The target was an archaeal Ribosomal L7Ae/L30e/S12e/Gadd45 family protein.

Target sequence: MIDLIKEVKDTLKDGKVVLGAEQTTKLMKQGKLNKVFLSSNCKEDVQKDLQKYAKISKVKLVNLSIPNKELGIICKKPFSISMIGVLE

Starting binder sequence: MSEIEKLEEISSEEEREAIKILKPYLERIFERIEEVDNEEEVYEIAEEFQDIKEIGVRLGKPGSEVVKKAGQMVTRLLVKKYFGQ

Predicted starting complex, target first:
């Protein structure tokens, strides 16, 4: 079983990430991401849009078991984070 | 300016040599993108490009860099054709 939270932390340490929905979606549309981590409470309509982009750009979507508030804490940010984009 | 010419402009000399090998495949992809008019074909083009990426990777590091750059171009064009109307 893969420990997804450990994977997120390791990815953050590498530093090749963007945080938040706006930057993640922008770079996904440009084909610049290889993976996106999603908080457990990411809105359904947002997830459906990302799935369409992922089919075009072949980006892996990874659903986490933690909500955006906890993901923000893991990212060491004073705000909630619903998604993390991993740069290609 | 053609998509291939745009790709060449941002590529090193070694990458341009890989582009010469990949050119017939890339031209076909960009031509299909120009003519696409439905969602199913958008996904088919994306799948076809994945096969081209495998060819590019086999050309070594210059080929891998070319298909990474071409992939960004293909993604932007397909997203624009399907979602940017």
């Amino acid at each position: 079983m893969i420990d997804l939270i450990k994977e997120v932390k390791d990815t953050l340490k590498d530093g090749k990430v963007v945080l938040g929905a706006e930057q993640t979606t922008k770079l996904m549309k440009q084909g610049k991401l290889n993976k996106v981590f999603l908080s457990s409470n990411c809105k359904e309509d947002v997830q459906k849009d990302l799935q369409k982009y992922a089919k075009i750009s072949k980006v892996k979507l990874v659903n986490l078991s933690i909500p955006n508030k906890e993901l923000g804490i893991i990212c060491k940010k004073p705000f909630s984070i619903s998604m993390i984009g991993v740069l290609e | 300016m053609s998509e291939i010419e745009k790709l060449e402009e941002i590529s090193s000399e070694e990458e341009r040599e890989a582009i010469k090998i990949l050119k017939p495949y890339l031209e076909r992809i960009f031509e299909r993108i120009e003519e696409v008019d439905n969602e199913e074909e958008v996904y088919e083009i994306a799948e076809e490009f994945q096969d081209i990426k495998e060819i590019g990777v086999r050309l070594g590091k210059p080929g891998s860099e070319v298909v990474k750059k071409a992939g960004q171009m293909v993604t932007r064009l397909l997203v624009k054709k399907y979602f940017g109307q």

Everything below, structures and outcomes alike, was computed; no binding was measured in an assay.

The first mutant carried Gln72→Lys, made on the starting design, which served as the first running best. Gln72 sat on the binder's helix 4 and only grazed the target's Gln30, Gly31 and Lys32. Gln72→Lys and binding to the target: predicted to go sharply downward. The running best was kept. The model could not place the new side chain reliably, so there were no contacts to read. A likely reason is charge: the mutation put a positive side chain near the target's Lys32, where a neutral one had been.

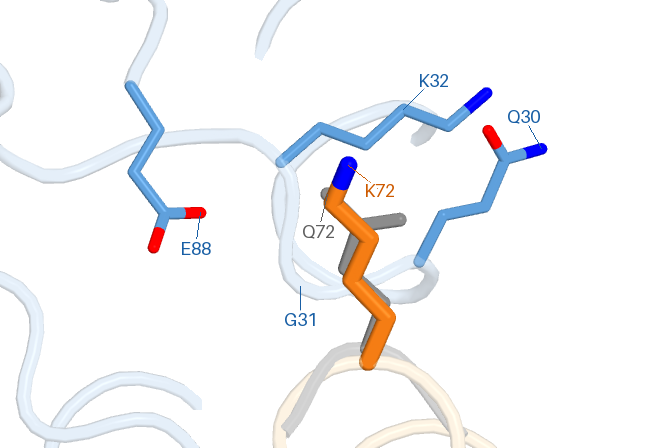
Close-up of Gln72→Lys, with the old side chain in gray, the new one in orange and the target's Gln30, Gly31, Lys32 and Glu88 in blue. These views use one predicted model apiece and draw its polar contacts as dashes; the text follows the consensus of the predictions, so the two can differ.

The next mutant, again on the starting design, was Leu78→Arg. Leu78, on helix 4, lay against the target's Ile56, a contact between two greasy side chains. For the Leu78→Arg variant, binding to the target probably deteriorated, and by a wide margin, so the running best did not change. No dependable position came out for Arg78. The probable problem was polarity, since a charged side chain is a poor partner for isoleucine and pays a price when it is buried away from water.

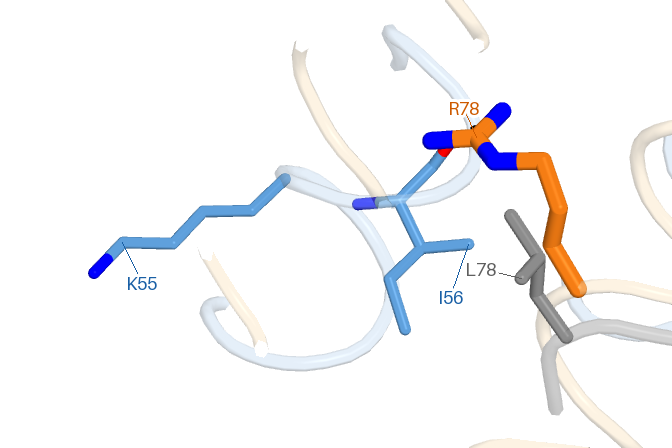
Close-up of Leu78→Arg, with the target's Lys55 and Ile56 drawn.

Tyr43→Gln came next, on the same running best. Tyr43, on the binder's helix 3, covered the target's Lys55 and Ile56. The binder with Gln43 was predicted to bind the target less avidly than the running best, a plain loss, and the mutation was dropped. Gln43 still touched Lys55 but no longer reached Ile56. Glutamine is smaller and more polar than tyrosine and has no aromatic ring, which probably made it a weaker partner for the isoleucine.

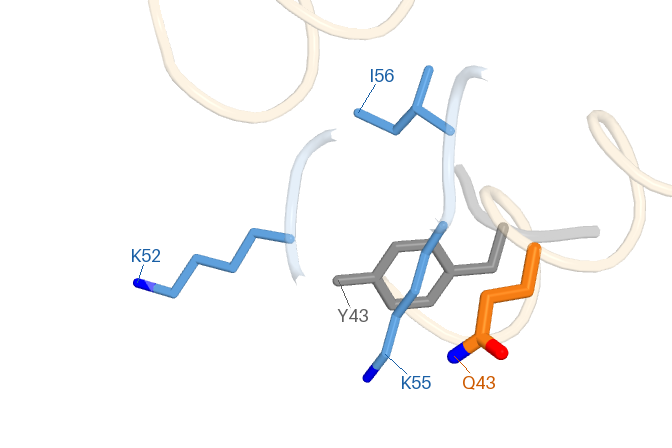
Close-up of Tyr43→Gln, with the target's Lys52, Lys55 and Ile56 drawn.

The next mutant changed Thr75→Tyr in the starting design. Thr75 was a small helix 4 residue resting on the target's Gly31 and Ser57, which are small themselves. Thr75→Tyr and binding to the target: strongly downward, by the prediction. The running best stayed in place. The model had no settled position for the tyrosine, so its contacts could not be compared with those of threonine. Size is the likeliest explanation, as a bulky ring may not have fitted where a small side chain had been sitting close to the target.

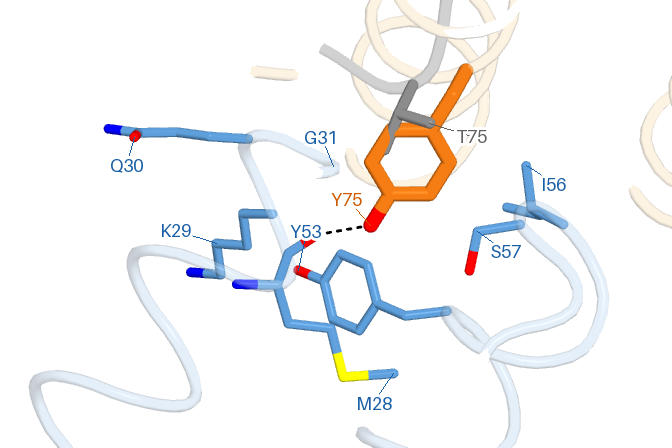
Close-up of Thr75→Tyr, with the target's Met28, Lys29, Gln30, Gly31, Tyr53, Ile56 and Ser57 drawn.

Gln50→Leu was then tried on the starting design. Gln50, on helix 3, lay along the target's Lys58. For the Gln50→Leu variant, binding to the target probably persisted about unchanged, and the starting design remained the running best. Leu50 kept the contact with Lys58, presumably through the carbon-rich part of that lysine, which a greasy side chain can cover as well as glutamine can. Elsewhere, the binder's Lys53 gained a salt bridge with the target's Glu88, yet this brought no clear predicted benefit.

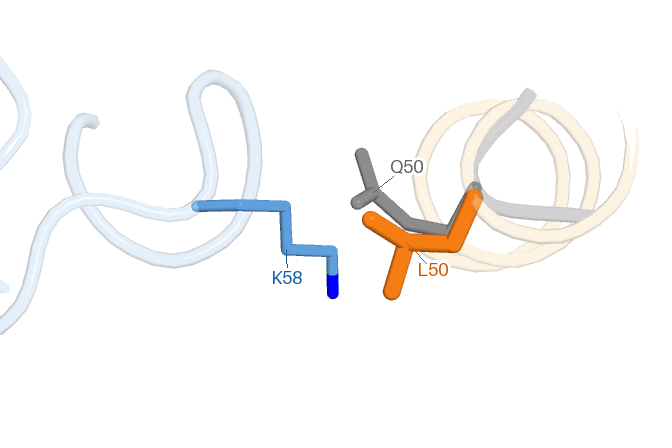
Close-up of Gln50→Leu, with the target's Lys58 drawn.

Position 43 was changed a second time, now as Tyr43→Arg. The running best still had the tyrosine there, against the target's Lys55 and Ile56. The binder with Arg43 was expected to bind the target far less avidly than the running best, and it was not carried forward. The arginine had no reliable modelled position. Its positive charge would have come close to Lys55, which probably repelled it. That would also fit the milder loss seen with the uncharged glutamine.

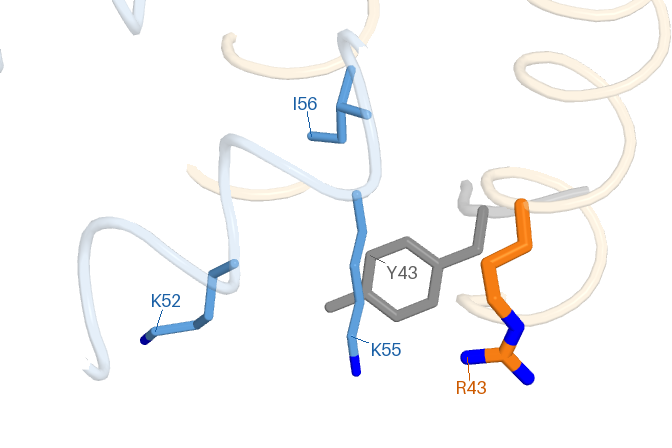
Close-up of Tyr43→Arg, with the target's Lys52, Lys55 and Ile56 drawn.

The next mutant was Lys68→Asn. Lys68, near the start of the contacting stretch of helix 4, lay against Glu88, the last residue of the target chain. Lys68→Asn and binding to the target: downward, as predicted, by a plain margin. The running best kept its lysine. Asn68 made only a faint contact with Glu88. Asparagine is shorter than lysine and carries no charge, so it probably offered the negative glutamate much less.

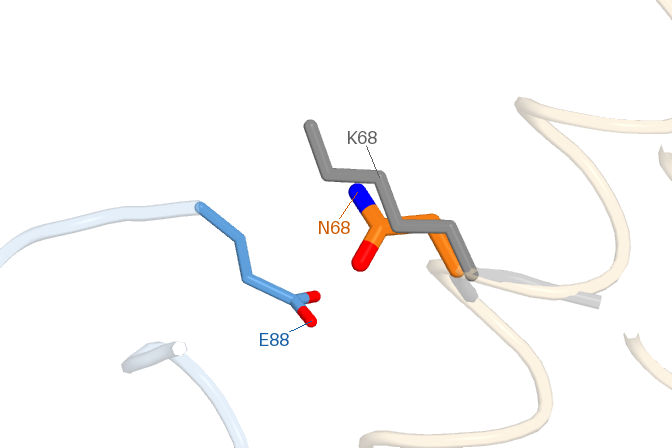
Close-up of Lys68→Asn, with the target's Glu88 drawn.

Val79→Leu followed, on the starting design. Val79 sat on helix 4 among the target's Lys29, Tyr53 and Ile56. For the Val79→Leu variant, binding to the target probably stayed about the same, and the running best was left as it was. Leu79 touched the same three residues, and the binder's Lys53 again picked up a salt bridge with the target's Glu88. One greasy side chain had replaced another of similar size, which likely explains why so little changed.

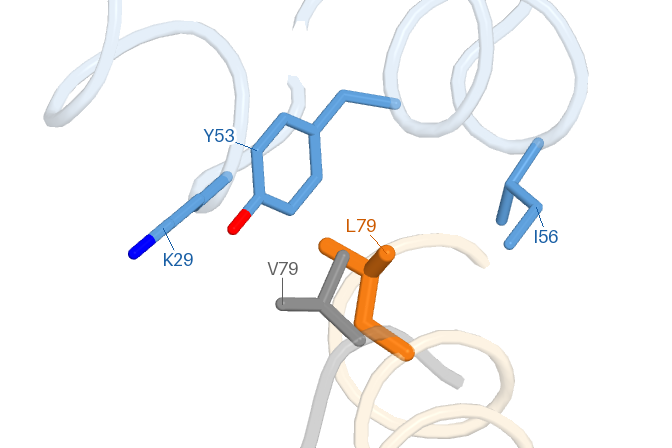
Close-up of Val79→Leu, with the target's Lys29, Tyr53 and Ile56 drawn.

Position 72 came up again with Gln72→Asn. In the running best, Gln72 made light contact with the target's Gln30, Gly31 and Lys32. The binder with Asn72 was predicted to bind the target less avidly than the running best, a plain loss, and glutamine was retained. Asn72 kept those light contacts and added a similar one to Glu88, so the contacts do not explain the result. Asparagine is shorter than glutamine and tends to suit helices less well, which may have contributed.

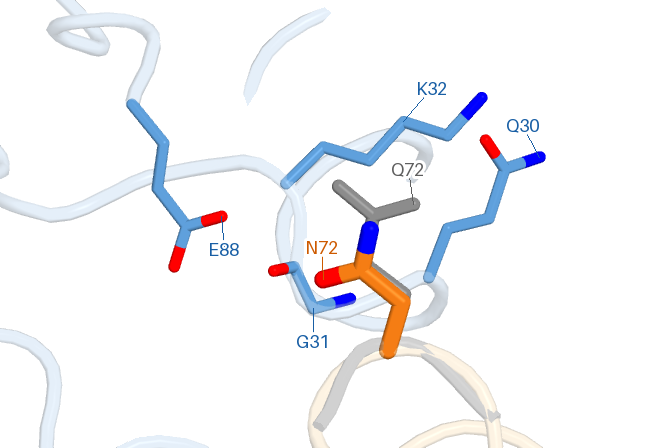
Close-up of Gln72→Asn, with the target's Gln30, Gly31, Lys32 and Glu88 drawn.

The next mutant reversed a charge with Lys68→Glu. The original lysine rested on the target's Glu88. Lys68→Glu and binding to the target: a plain step downward in the prediction. The running best was unchanged. Glu68 still lay against Glu88, but now two negative side chains were close together. Their repulsion is the likely reason that keeping the contact did not preserve the predicted binding.

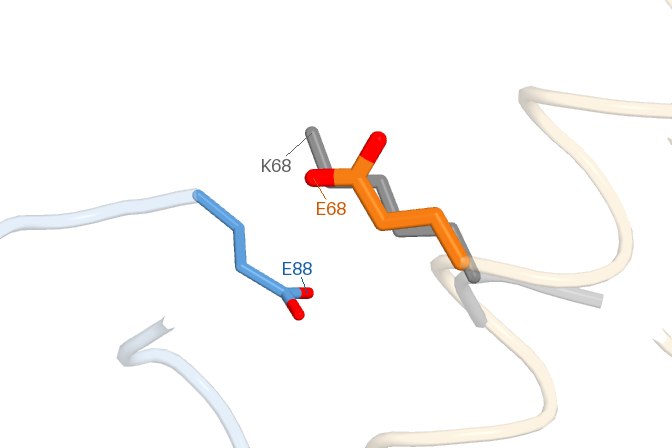
Close-up of Lys68→Glu, with the target's Glu88 drawn.

Ala46→Arg was made on the same starting design. Ala46, a small residue on helix 3, sat against the target's Ile56. For the Ala46→Arg variant, binding to the target probably deteriorated, and severely, so the alanine stayed. The model gave no placement for Arg46 that could be trusted. A long, charged side chain in place of a tiny greasy one was probably too large for the space beside Ile56, and too polar for it as well.

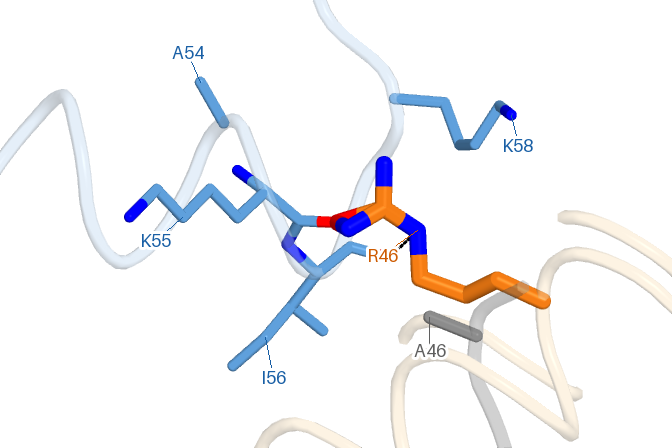
Close-up of Ala46→Arg, with the target's Ala54, Lys55, Ile56 and Lys58 drawn.

Lys68→Arg was the next mutation at position 68, where the running best's lysine lay against the target's Glu88. The binder with Arg68 was expected to bind the target about as avidly as the running best, and the starting design was kept. Arg68 held on to the contact with Glu88. Both side chains are long and positively charged, so either one probably suits a glutamate.

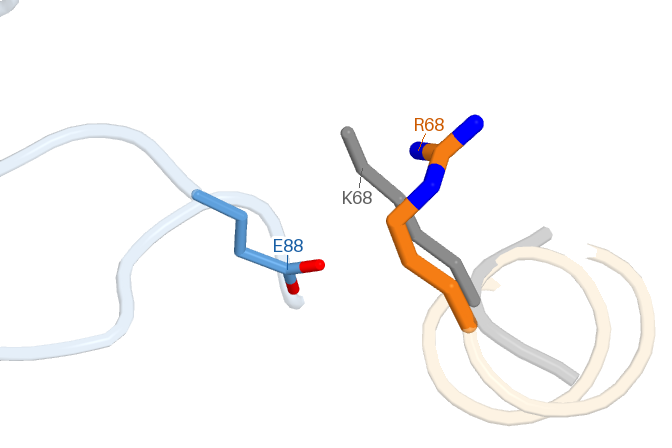
Close-up of Lys68→Arg, with the target's Glu88 drawn.

Position 79 was next changed as Val79→Asp. The valine it replaced touched the target's Lys29, Tyr53 and Ile56. Val79→Asp and binding to the target: steeply downward, as modelled. The mutation was dropped. No firm position was found for Asp79. Although Lys29 was nearby and has the opposite charge, aspartate is small and strongly polar, and it probably could not replace the greasy contact with Tyr53 and Ile56.

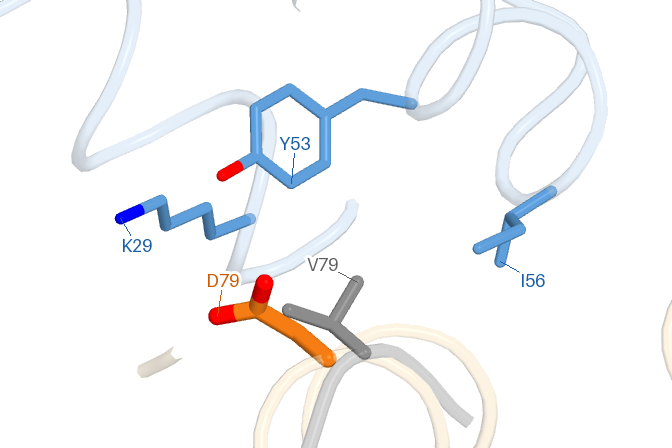
Close-up of Val79→Asp, with the variant laid onto the earlier design's pose and the target's Lys29, Tyr53 and Ile56 drawn.

Lys68→Leu tested a greasy side chain at position 68, again replacing the lysine that covered the target's Glu88. For the Lys68→Leu variant, binding to the target probably deteriorated, by a plain margin, and the running best kept Lys68. Leu68 still rested on Glu88. What it lacked was a positive charge to set against the glutamate, and that is the likely cause of the loss.

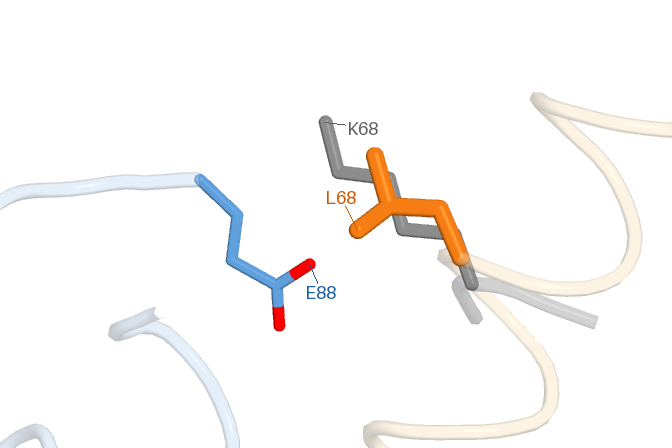
Close-up of Lys68→Leu, with the target's Glu88 drawn.

The next mutant was Glu47→Arg. Glu47, on helix 3, formed a salt bridge with the target's Lys58. The binder with Arg47 was predicted to bind the target less avidly than the running best, again a plain loss, and the mutation was not kept. Arg47 held no lasting contact with the target. The swap removed the salt bridge and put a positive charge opposite a lysine, so repulsion probably kept the two apart.

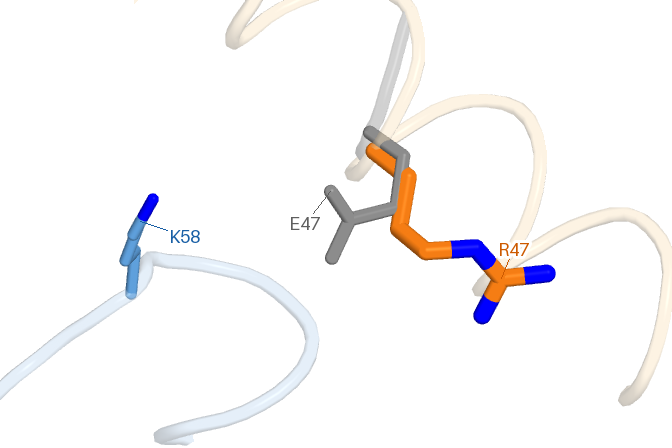
Close-up of Glu47→Arg, with the target's Lys58 drawn.

Lys68→Asp placed the shorter of the two acidic residues at position 68, where lysine had lain against the target's Glu88. Lys68→Asp and binding to the target: far downward, by the prediction. The starting design remained the running best. Asp68 could not be positioned with any confidence. Like charge near Glu88 is the probable reason, as it was for Glu68, though the contacts do not show why aspartate fared worse than glutamate.

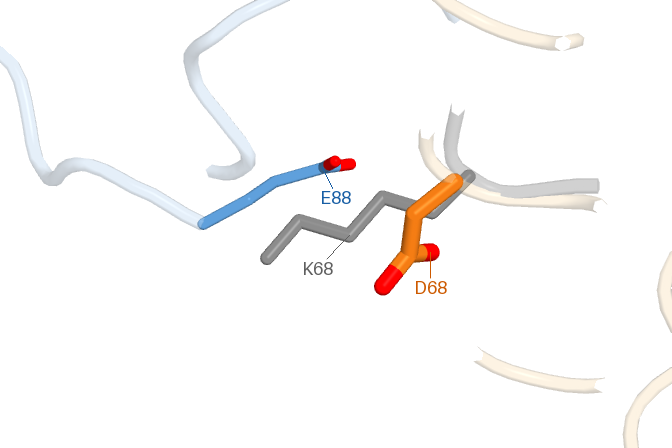
Close-up of Lys68→Asp, with the target's Glu88 drawn.

Gly71→Lys was then made on the starting design. Gly71 sat on helix 4, had no side chain, and made no steady contact with the target. For the Gly71→Lys variant, binding to the target probably improved, by a plain margin, and this mutant became the running best. The side chain of Lys71 formed a salt bridge with the target's Glu88, lay against it, and hydrogen-bonded to the backbone of Leu33 and Ser57. A long positive side chain probably helped by giving the glutamate an opposite charge where glycine had offered nothing.

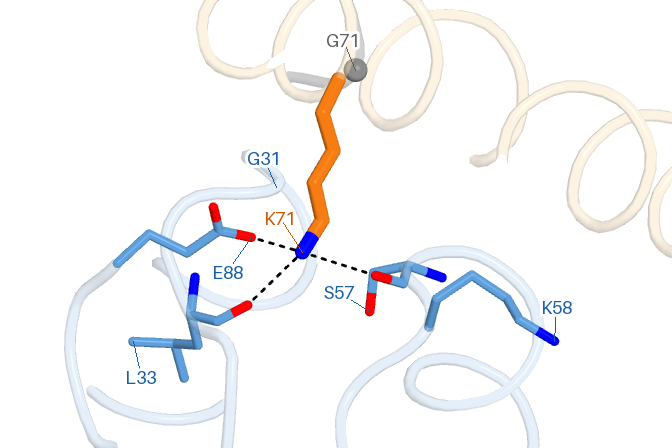
Close-up of Gly71→Lys, with the target's Gly31, Leu33, Ser57, Lys58 and Glu88 drawn.

The next mutant kept Lys71 and added Val79→Phe. In this new running best, Val79 touched the target's Lys29 and Tyr53. The binder with Phe79 was predicted to bind the target far more avidly than the running best, which it replaced. Phe79 lay against Lys29, Tyr53 and Ile56, and the binder's Phe83 gained contact with Lys29. The larger aromatic side chain probably covered more of this greasy patch than valine could.

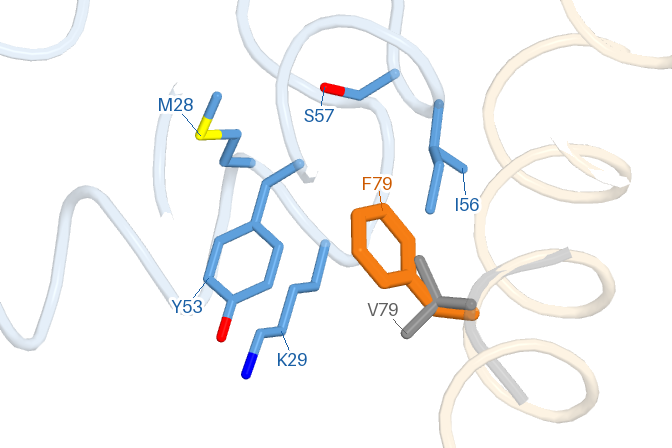
Close-up of Val79→Phe, with the target's Met28, Lys29, Tyr53, Ile56 and Ser57 drawn.

The best design overall was therefore the starting binder with both Gly71→Lys and Val79→Phe. It was predicted to bind far better than the starting design, and its modelled interface was a confident one.

Final binder sequence: MSEIEKLEEISSEEEREAIKILKPYLERIFERIEEVDNEEEVYEIAEEFQDIKEIGVRLGKPGSEVVKKAKQMVTRLLFKKYFGQ

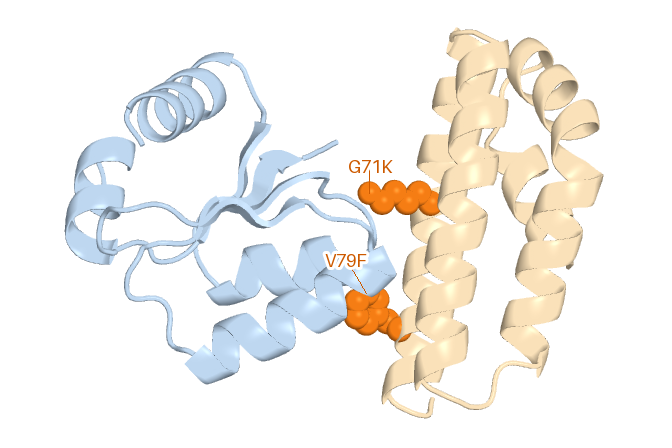
The whole final complex, with the target in pale blue, the binder in pale orange and the side chains that differ from the start shown as orange spheres.

In these predictions, the target wanted a greasy center with matched charges around it. The center was Ile56 with Tyr53, met by binder positions 43, 46, 78 and 79. Position 79 favored a greasy side chain: leucine equaled valine, aspartate failed badly, and phenylalanine did far better, though it was tried only with Lys71 present. Position 78 favored leucine over arginine, position 46 favored small alanine over arginine, and position 43 favored tyrosine over glutamine or arginine.

Around the target's Glu88, the predictions favored long positive side chains. Lysine and arginine were equivalent at position 68, while neutral or acidic replacements lost ground, and lysine at 71 was a gain over glycine. Near the target's lysines the preference turned around: Glu47 opposite Lys58 was better than arginine, and extra positive charge at 43 or 72 was costly. Position 50 was tolerant, with leucine matching glutamine beside Lys58. Position 72 favored glutamine over lysine or asparagine, for reasons the contacts leave partly open. Position 75, beside Gly31 and Ser57, favored threonine over bulky tyrosine.

The main things to avoid were charge against Ile56, like charges facing each other, and bulk where the binder sits close to small target residues.